Researcher: The target is a DUF2541 family protein from Verrucomicrobiota: MRNLGVWRTFRLLAGLLAIGGAALLTAEEQPDWELNVMESKLAMFEAPQLHPKEDAWLFTCRMRVKSLNLIPHISKIEFKGVDAEEEVVWEKSHTIRRKDFEAAYGGGRSQFVRVFIRDVPANVKEVQLHYGSEEEASE

The starting design is a 79-residue minibinder: MLKKILEILYKIFEPIFVAFNEEYDQDPFDEYYDYYEKYGYNDDDYYDYDKMRREINRIAESMWEILNIIKAIIRILSQ

A model of the two together, with the target as the first chain:
């Protein structure tokens, strides 16, 4: 009668770390915070996904731009973790190079973005992705 | 049957693909990269490193596209 222990070990070894796995039979593992991809005048973030890893999350998306000329040669996307009072208590940035945008099928320019989100404090309710500032326009 | 097989495959491969992304994590070098881009370096001097980073990134994307196809099929079969 040891199937329950083996079942729990298997789930842990698979790296899913499905806390309360039986309660998640119909859903993908999700973080305690909500991901909010904020609108950007410079780029679109297509198909954003979070993939679980023990104490971290792997964010992936395809970042698409309308006009490459508006993108600085080097810039950053910023992840900001806000608490229930909307104060930023956690941040992470990821460098974006203009030269990494490649022609996409169907036109336009895009690149695949993958960022590990680690060490998000327990009091964070929302992680916001931001890209772009006053320099997004050449004029 | 097919749905269950696909769900098992997804659960087996997703952590493997995440481990690949961790082995080739881009984030630890962002500040070094910003430093070099800010102070100007010849791209030809770093061509092999940048090319390898792009190729690894394309491989990582392909892994996720495969899993996304599997997930899409599972969603259709769940209707």
């Amino acid at each position: 009668m040891r199937n329950l222990g083996v079942w729990r070990t298997f789930r842990l070894l698979a790296g899913l770390l499905a806390i309360g796995g039986a309660a998640l039979l119909t859903a993908e593992e999700q973080p305690d915070w909500e991901l909010n991809v904020m609108e950007s005048k410079l780029a679109m973030f297509e198909a954003p996904q979070l993939h679980p890893k023990e104490d971290a999350w792997l964010f992936t998306c395809r970042m698409r731009v309308k006009s490459l000329n508006l993108i600085p040669h080097i810039s950053k996307i910023e992840f900001k973790g806000v608490d229930a009072e909307e104060e930023v208590v956690w941040e992470k940035s990821h460098t974006i190079r203009r030269k990494d945008f490649e022609a996409a099928y169907g036109g336009g320019r895009s690149q695949f973005v993958r960022v590990f989100i680690r060490d998000v404090p327990a009091n964070v309710k929302e992680v916001q992705l931001h890209y772009g500032s006053e320099e997004e326009a050449s004029e | 049957m097919l749905k269950k097989i696909l769900e098992i495959l997804y659960k087996i491969f997703e952590p493997i693909f995440v481990a690949f992304n961790e082995e080739y994590d881009q984030d630890p070098f962002d500040e070094y990269y910003d430093y070099y881009e800010k102070y100007g370096y010849n791209d030809d001097d770093y061509y092999d490193y940048d090319k390898m980073r792009r190729e690894i990134n394309r491989i990582a994307e392909s892994m996720w596209e495969i899993l996304n196809i599997i997930k899409a099929i599972i969603r259709i079969l769940s209707q």

How does it sit?

Modeller: All structures and binding outcomes here are computed, and none is measured. The binder lies mainly against the target's strands. Its first helix covers target H51, K53, L58 and F116, its second meets target I74 and T95, and its third rests W64 on target H51, L58, T60 and F112. Binder N21, N57 and the Y24 backbone hydrogen-bond to target R114.

Researcher: With that as the baseline, what does N21L+E22R do?

Modeller: In the first helix, N21 touches target L58 and F116 besides bonding to R114, while binder E22 lies against target K53 and F116 and forms salt bridges with K53 and R118. The pair ranks far lower, with no reliable pose. Leucine's side chain cannot hydrogen-bond and arginine reverses the charge, so either could be responsible.

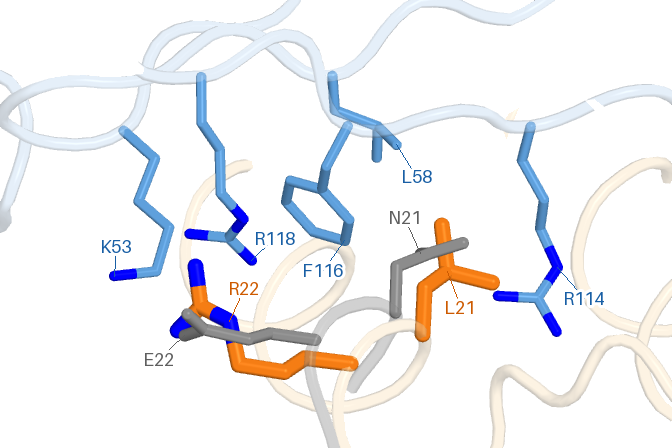
N21L+E22R overlaid on the baseline pose, with old side chains gray, new ones orange, and target K53, L58, R114, F116 and R118 blue. Only one of the repeated predictions is pictured each time, with dashes for its possible hydrogen bonds; the discussion ignores those that don't recur across predictions.

Researcher: And E22L alone?

Modeller: This removes the acid between target K53 and R118, and is expected to reduce affinity sharply. The binder can no longer be placed with confidence, suggesting that hydrophobic packing cannot replace those salt bridges.

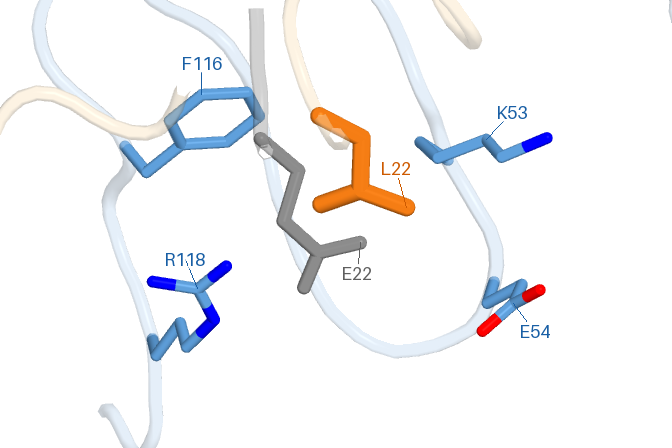
E22L with target K53, F116 and R118.

Researcher: What about N21K+D34Y?

Modeller: N21 bonds to target R114, whereas D34, in the binder's second helix, has no lasting contact. The step is computed to be strongly unfavorable and leaves the pose uncertain. Lysine may repel the arginine, though the tyrosine could contribute too.

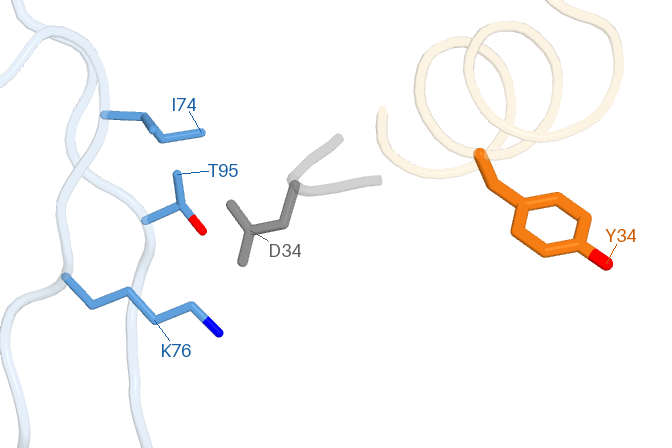
D34Y overlaid on the baseline pose, with target I74, K76 and T95.

Researcher: How does R53M+S62I fare?

Modeller: Both are in the third helix, where R53 sits near the positive target R97 and binder S62 has no regular partner. This ranks far higher and becomes the baseline. M53 only grazes target R114, and I62 stays off the interface. Binder F17 now packs against target H51, L58 and T60, although some contacts go, including binder R58's salt bridge to target E102. Relief of charge repulsion is a plausible reason, but neither substitution is isolated.

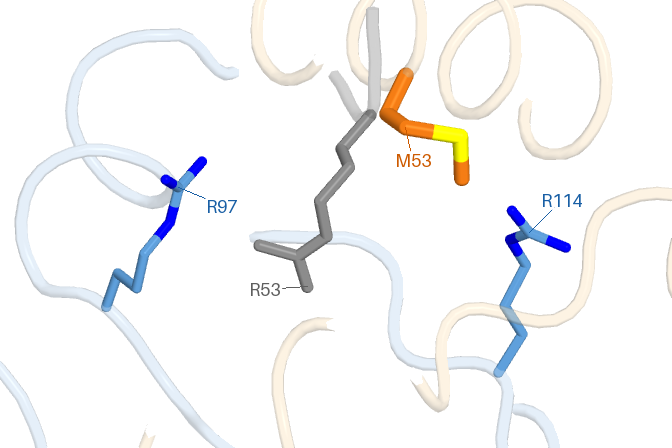
R53M with target R97 and R114.

Researcher: What happens with N57W?

Modeller: N57 hydrogen-bonds to target R114 from the third helix. Tryptophan is expected to reduce affinity greatly, and no dependable pose emerges. Its large ring probably cannot fit where the small amide bonds.

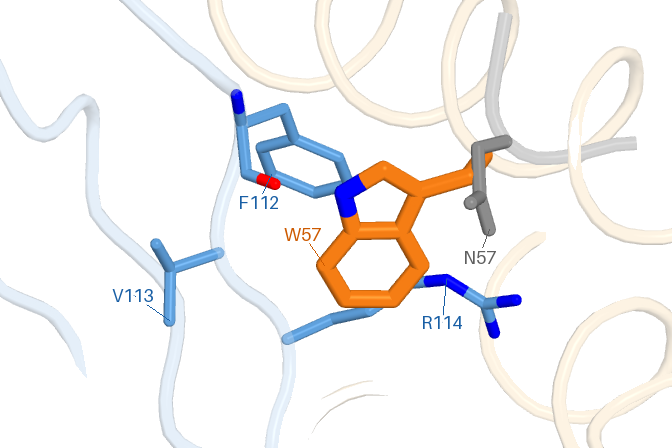
N57W overlaid on the baseline pose, with target F112, V113 and R114.

Researcher: And N21F+Q26P?

Modeller: N21 contacts target L58, R114 and F116, and Q26, in the binder's following loop, leans on target H94 and R114. The variant ranks far lower, its placement unresolved. Phenylalanine gives up the hydrogen bond and proline may distort the loop, but their effects cannot be separated.

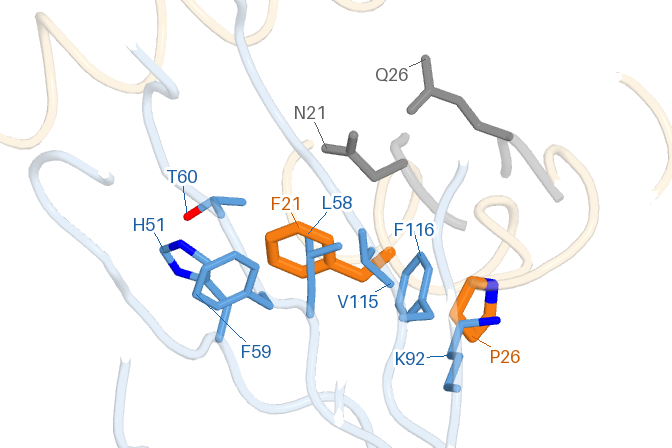
N21F+Q26P overlaid on the baseline pose, with target H51, L58, K92 and F116.

Researcher: What about swapping charges with E22R+R58E?

Modeller: E22 pairs with target K53 and R118, and R58, in the binder's third helix, now rests against target Y105. The swap is computed to be highly unfavorable, with no trustworthy pose. Net charge is unchanged, so the location of the charges probably matters, consistent with E22L.

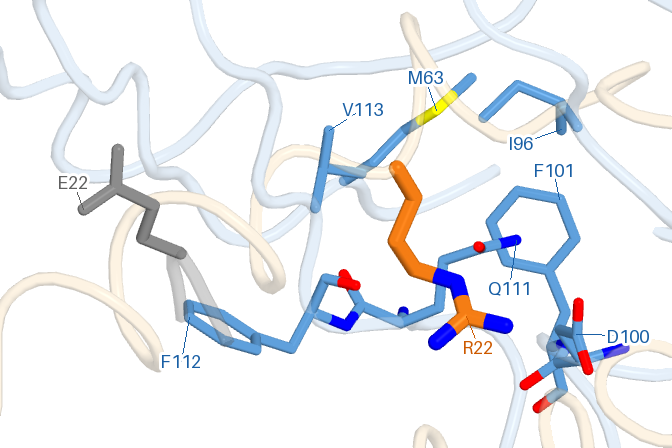
E22R overlaid on the baseline pose, with target I96, D100, F101 and F112.

Researcher: What does Y24F do?

Modeller: This loop tyrosine bonds to target R114 through its backbone. The variant ranks about level, so the baseline stays. Phenylalanine keeps that bond, which suggests the hydroxyl is dispensable.

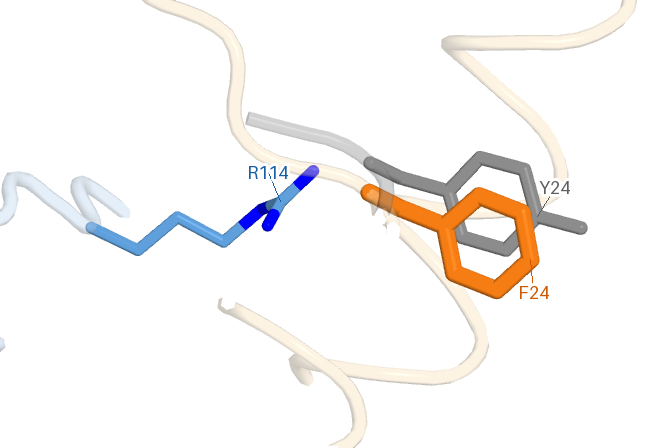
Y24F with target R114.

Researcher: And D43L+A60T?

Modeller: Loop residue D43 brushes target K99, and A60, in the binder's third helix, lightly contacts target F112 and R114. Together they are expected to reduce affinity substantially. L43 has no stable contact, T60 presses against target R114, and binder F17 loses its packing on target H51, L58 and T60. The branched threonine may crowd the interface, though losing the acid could also matter.

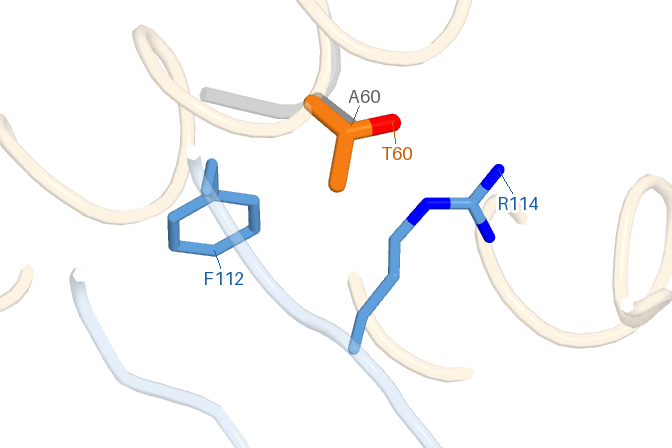
A60T with target F112 and R114.

Researcher: How about Y41F?

Modeller: Y41, in a loop, skims target I74, R97 and K99. The substitution is computed to be favorable and joins the baseline. F41 has no persistent target contact, but binder Y46 gains a hydrogen bond to target R97, and binder W64 packs against target Q49. The benefit therefore looks indirect.

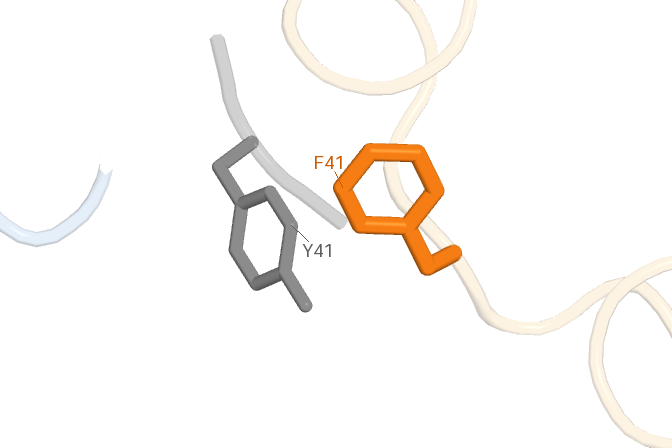
Y41F, with no target residue near enough to draw.

Researcher: What comes of I16L?

Modeller: I16, in the first helix, makes no consistent contact with the target. Predicted affinity is essentially unchanged, and isoleucine stays. Leucine also finds no partner, as might be expected of a conservative change outside the interface.

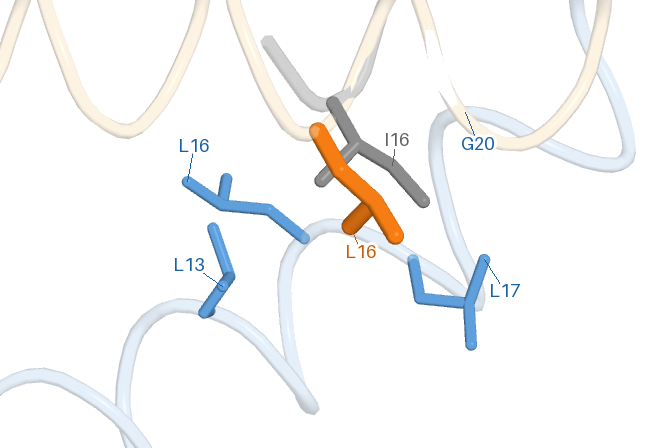
Binder I16L with target L13, L16, L17 and G20.

Researcher: And I16V+Y24M?

Modeller: These replace that same isoleucine and the tyrosine whose backbone bonds to target R114. The step ranks far lower. V16 remains out of contact, while M24 loses the bond and scarcely reaches the arginine. Binder D27 also loses its salt bridge to target K92. Since phenylalanine is tolerated, an aromatic ring may hold this loop in shape, although valine's effect is not excluded.

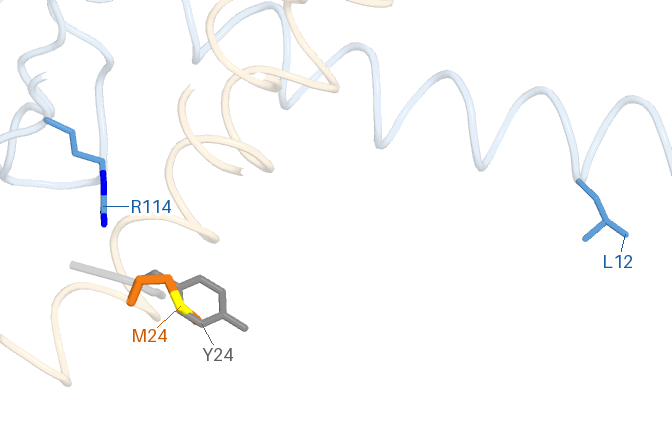
Y24M with target L12 and R114.

Researcher: What about D34E+I56A?

Modeller: D34 lacks a steady partner, and I56, in the third helix, just reaches target R114. The pair is expected to enhance affinity and is carried forward. E34 lies against target I74 and forms a salt bridge with target K76, while A56 keeps a marginal contact. Binder D25 loses its salt bridge to target R118. Glutamate's extra reach is a possible explanation, but the alanine may share the credit.

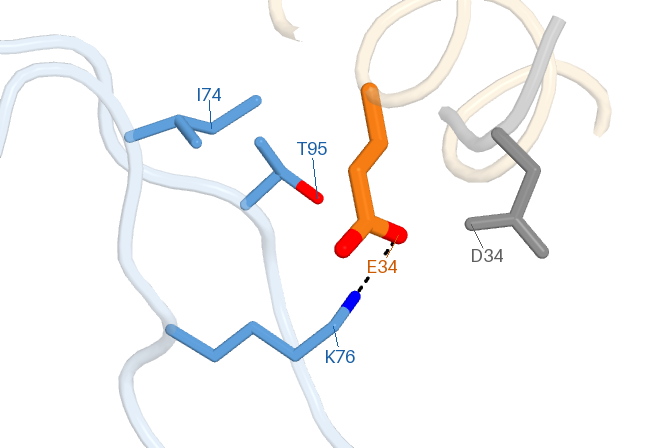
D34E with target I74, K76 and T95.

Researcher: How does N57V+N68Q compare?

Modeller: In this baseline, N57 hydrogen-bonds to target R114 and the F112 backbone, and N68, further along the binder's third helix, bonds to target Q49. The change is computed to be very unfavorable, and the binder finds no convincing position. As with N57W, losing the amide at 57 is a likely cause, though N68Q is not tested separately.

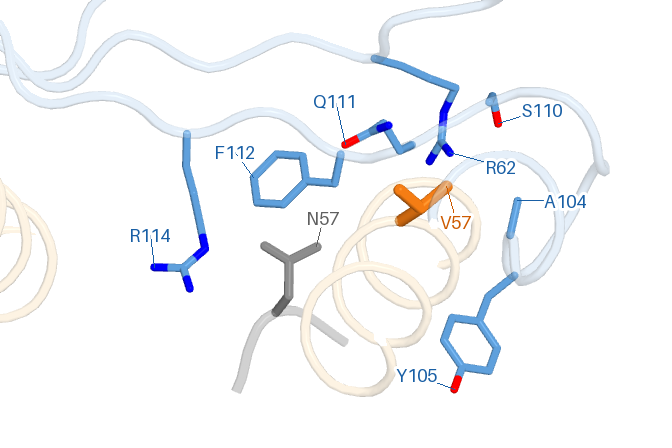
N57V overlaid on the baseline pose, with target Y105, F112 and R114.

Researcher: And N21Q+Y46W?

Modeller: N21 still contacts target L58, F116 and R114, and binder Y46, in the third helix, bonds to target R97. This ranks far lower. The pose shifts: Q21 retains only target L58, W46 has no steady contact, and binder F17 leaves target H51, L58 and T60. Even a slightly longer amide may misfit at 21, but the lost tyrosine bond could matter as well.

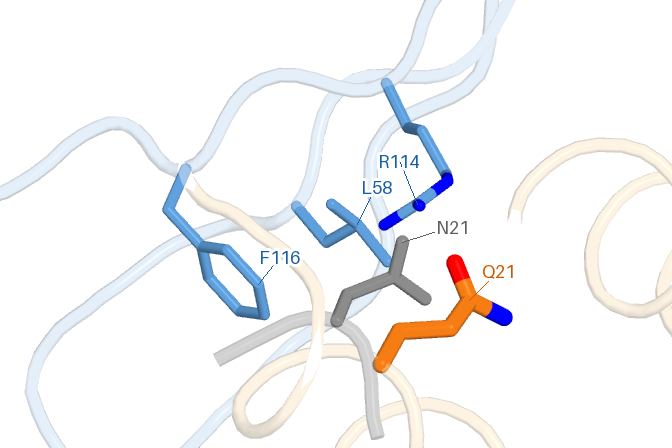
N21Q with target L58, R114 and F116.

Researcher: What does N68Y do?

Modeller: It replaces the asparagine bonded to target Q49. The substitution is computed to be unfavorable and is not kept. Tyrosine rests against target A47 and Q49 without that hydrogen bond, and binder W64 loses its packing on target Q49. The new packing apparently does not repay those losses.

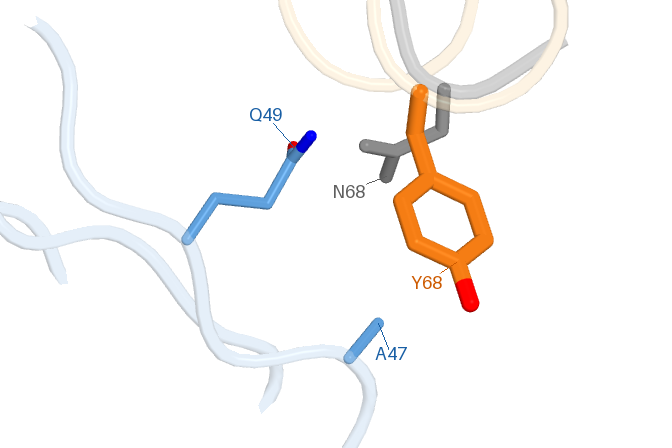
N68Y with target A47 and Q49.

Researcher: Which design ranks highest overall?

Modeller: The one carrying D34E+Y41F+R53M+I56A+S62I, which ranks far above the start and has a confidently predicted interface: MLKKILEILYKIFEPIFVAFNEEYDQDPFDEYYEYYEKYGFNDDDYYDYDKMMREANRIAEIMWEILNIIKAIIRILSQ

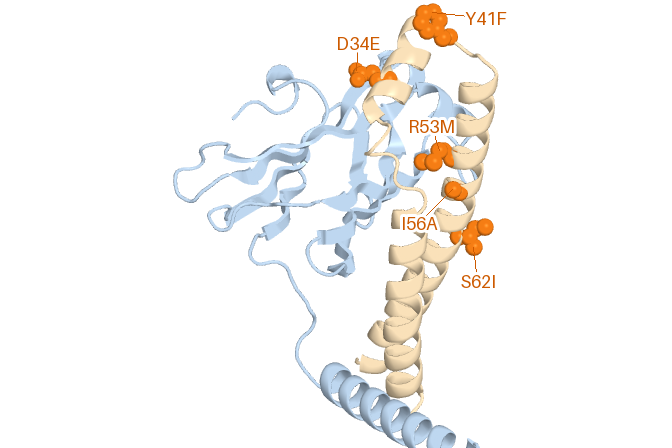
The final complex, with the target pale blue, the binder pale orange and side chains that differ from the start as orange spheres.

Researcher: What does this target want from a binder?

Modeller: The predictions favor acids facing its basic surface: binder E22 at target K53 and R118, binder E34 at target K76, and binder E37 and D50 at target R97 and K99. Of these, only E22 is tested alone. Around target R114, they favor asparagines at binder positions 21 and 57, an aromatic residue at 24 and probably a small one at 60. Binder F17 and W64 supply aromatic packing around target T60 and F112. Phenylalanine is preferred to tyrosine at binder position 41, and asparagine to tyrosine at 68.

They argue against removing the acid at 22 or putting bulk at 57. Paired substitutions also suggest avoiding any of the tested replacements for N21, and a positive charge at 53 beside target R97.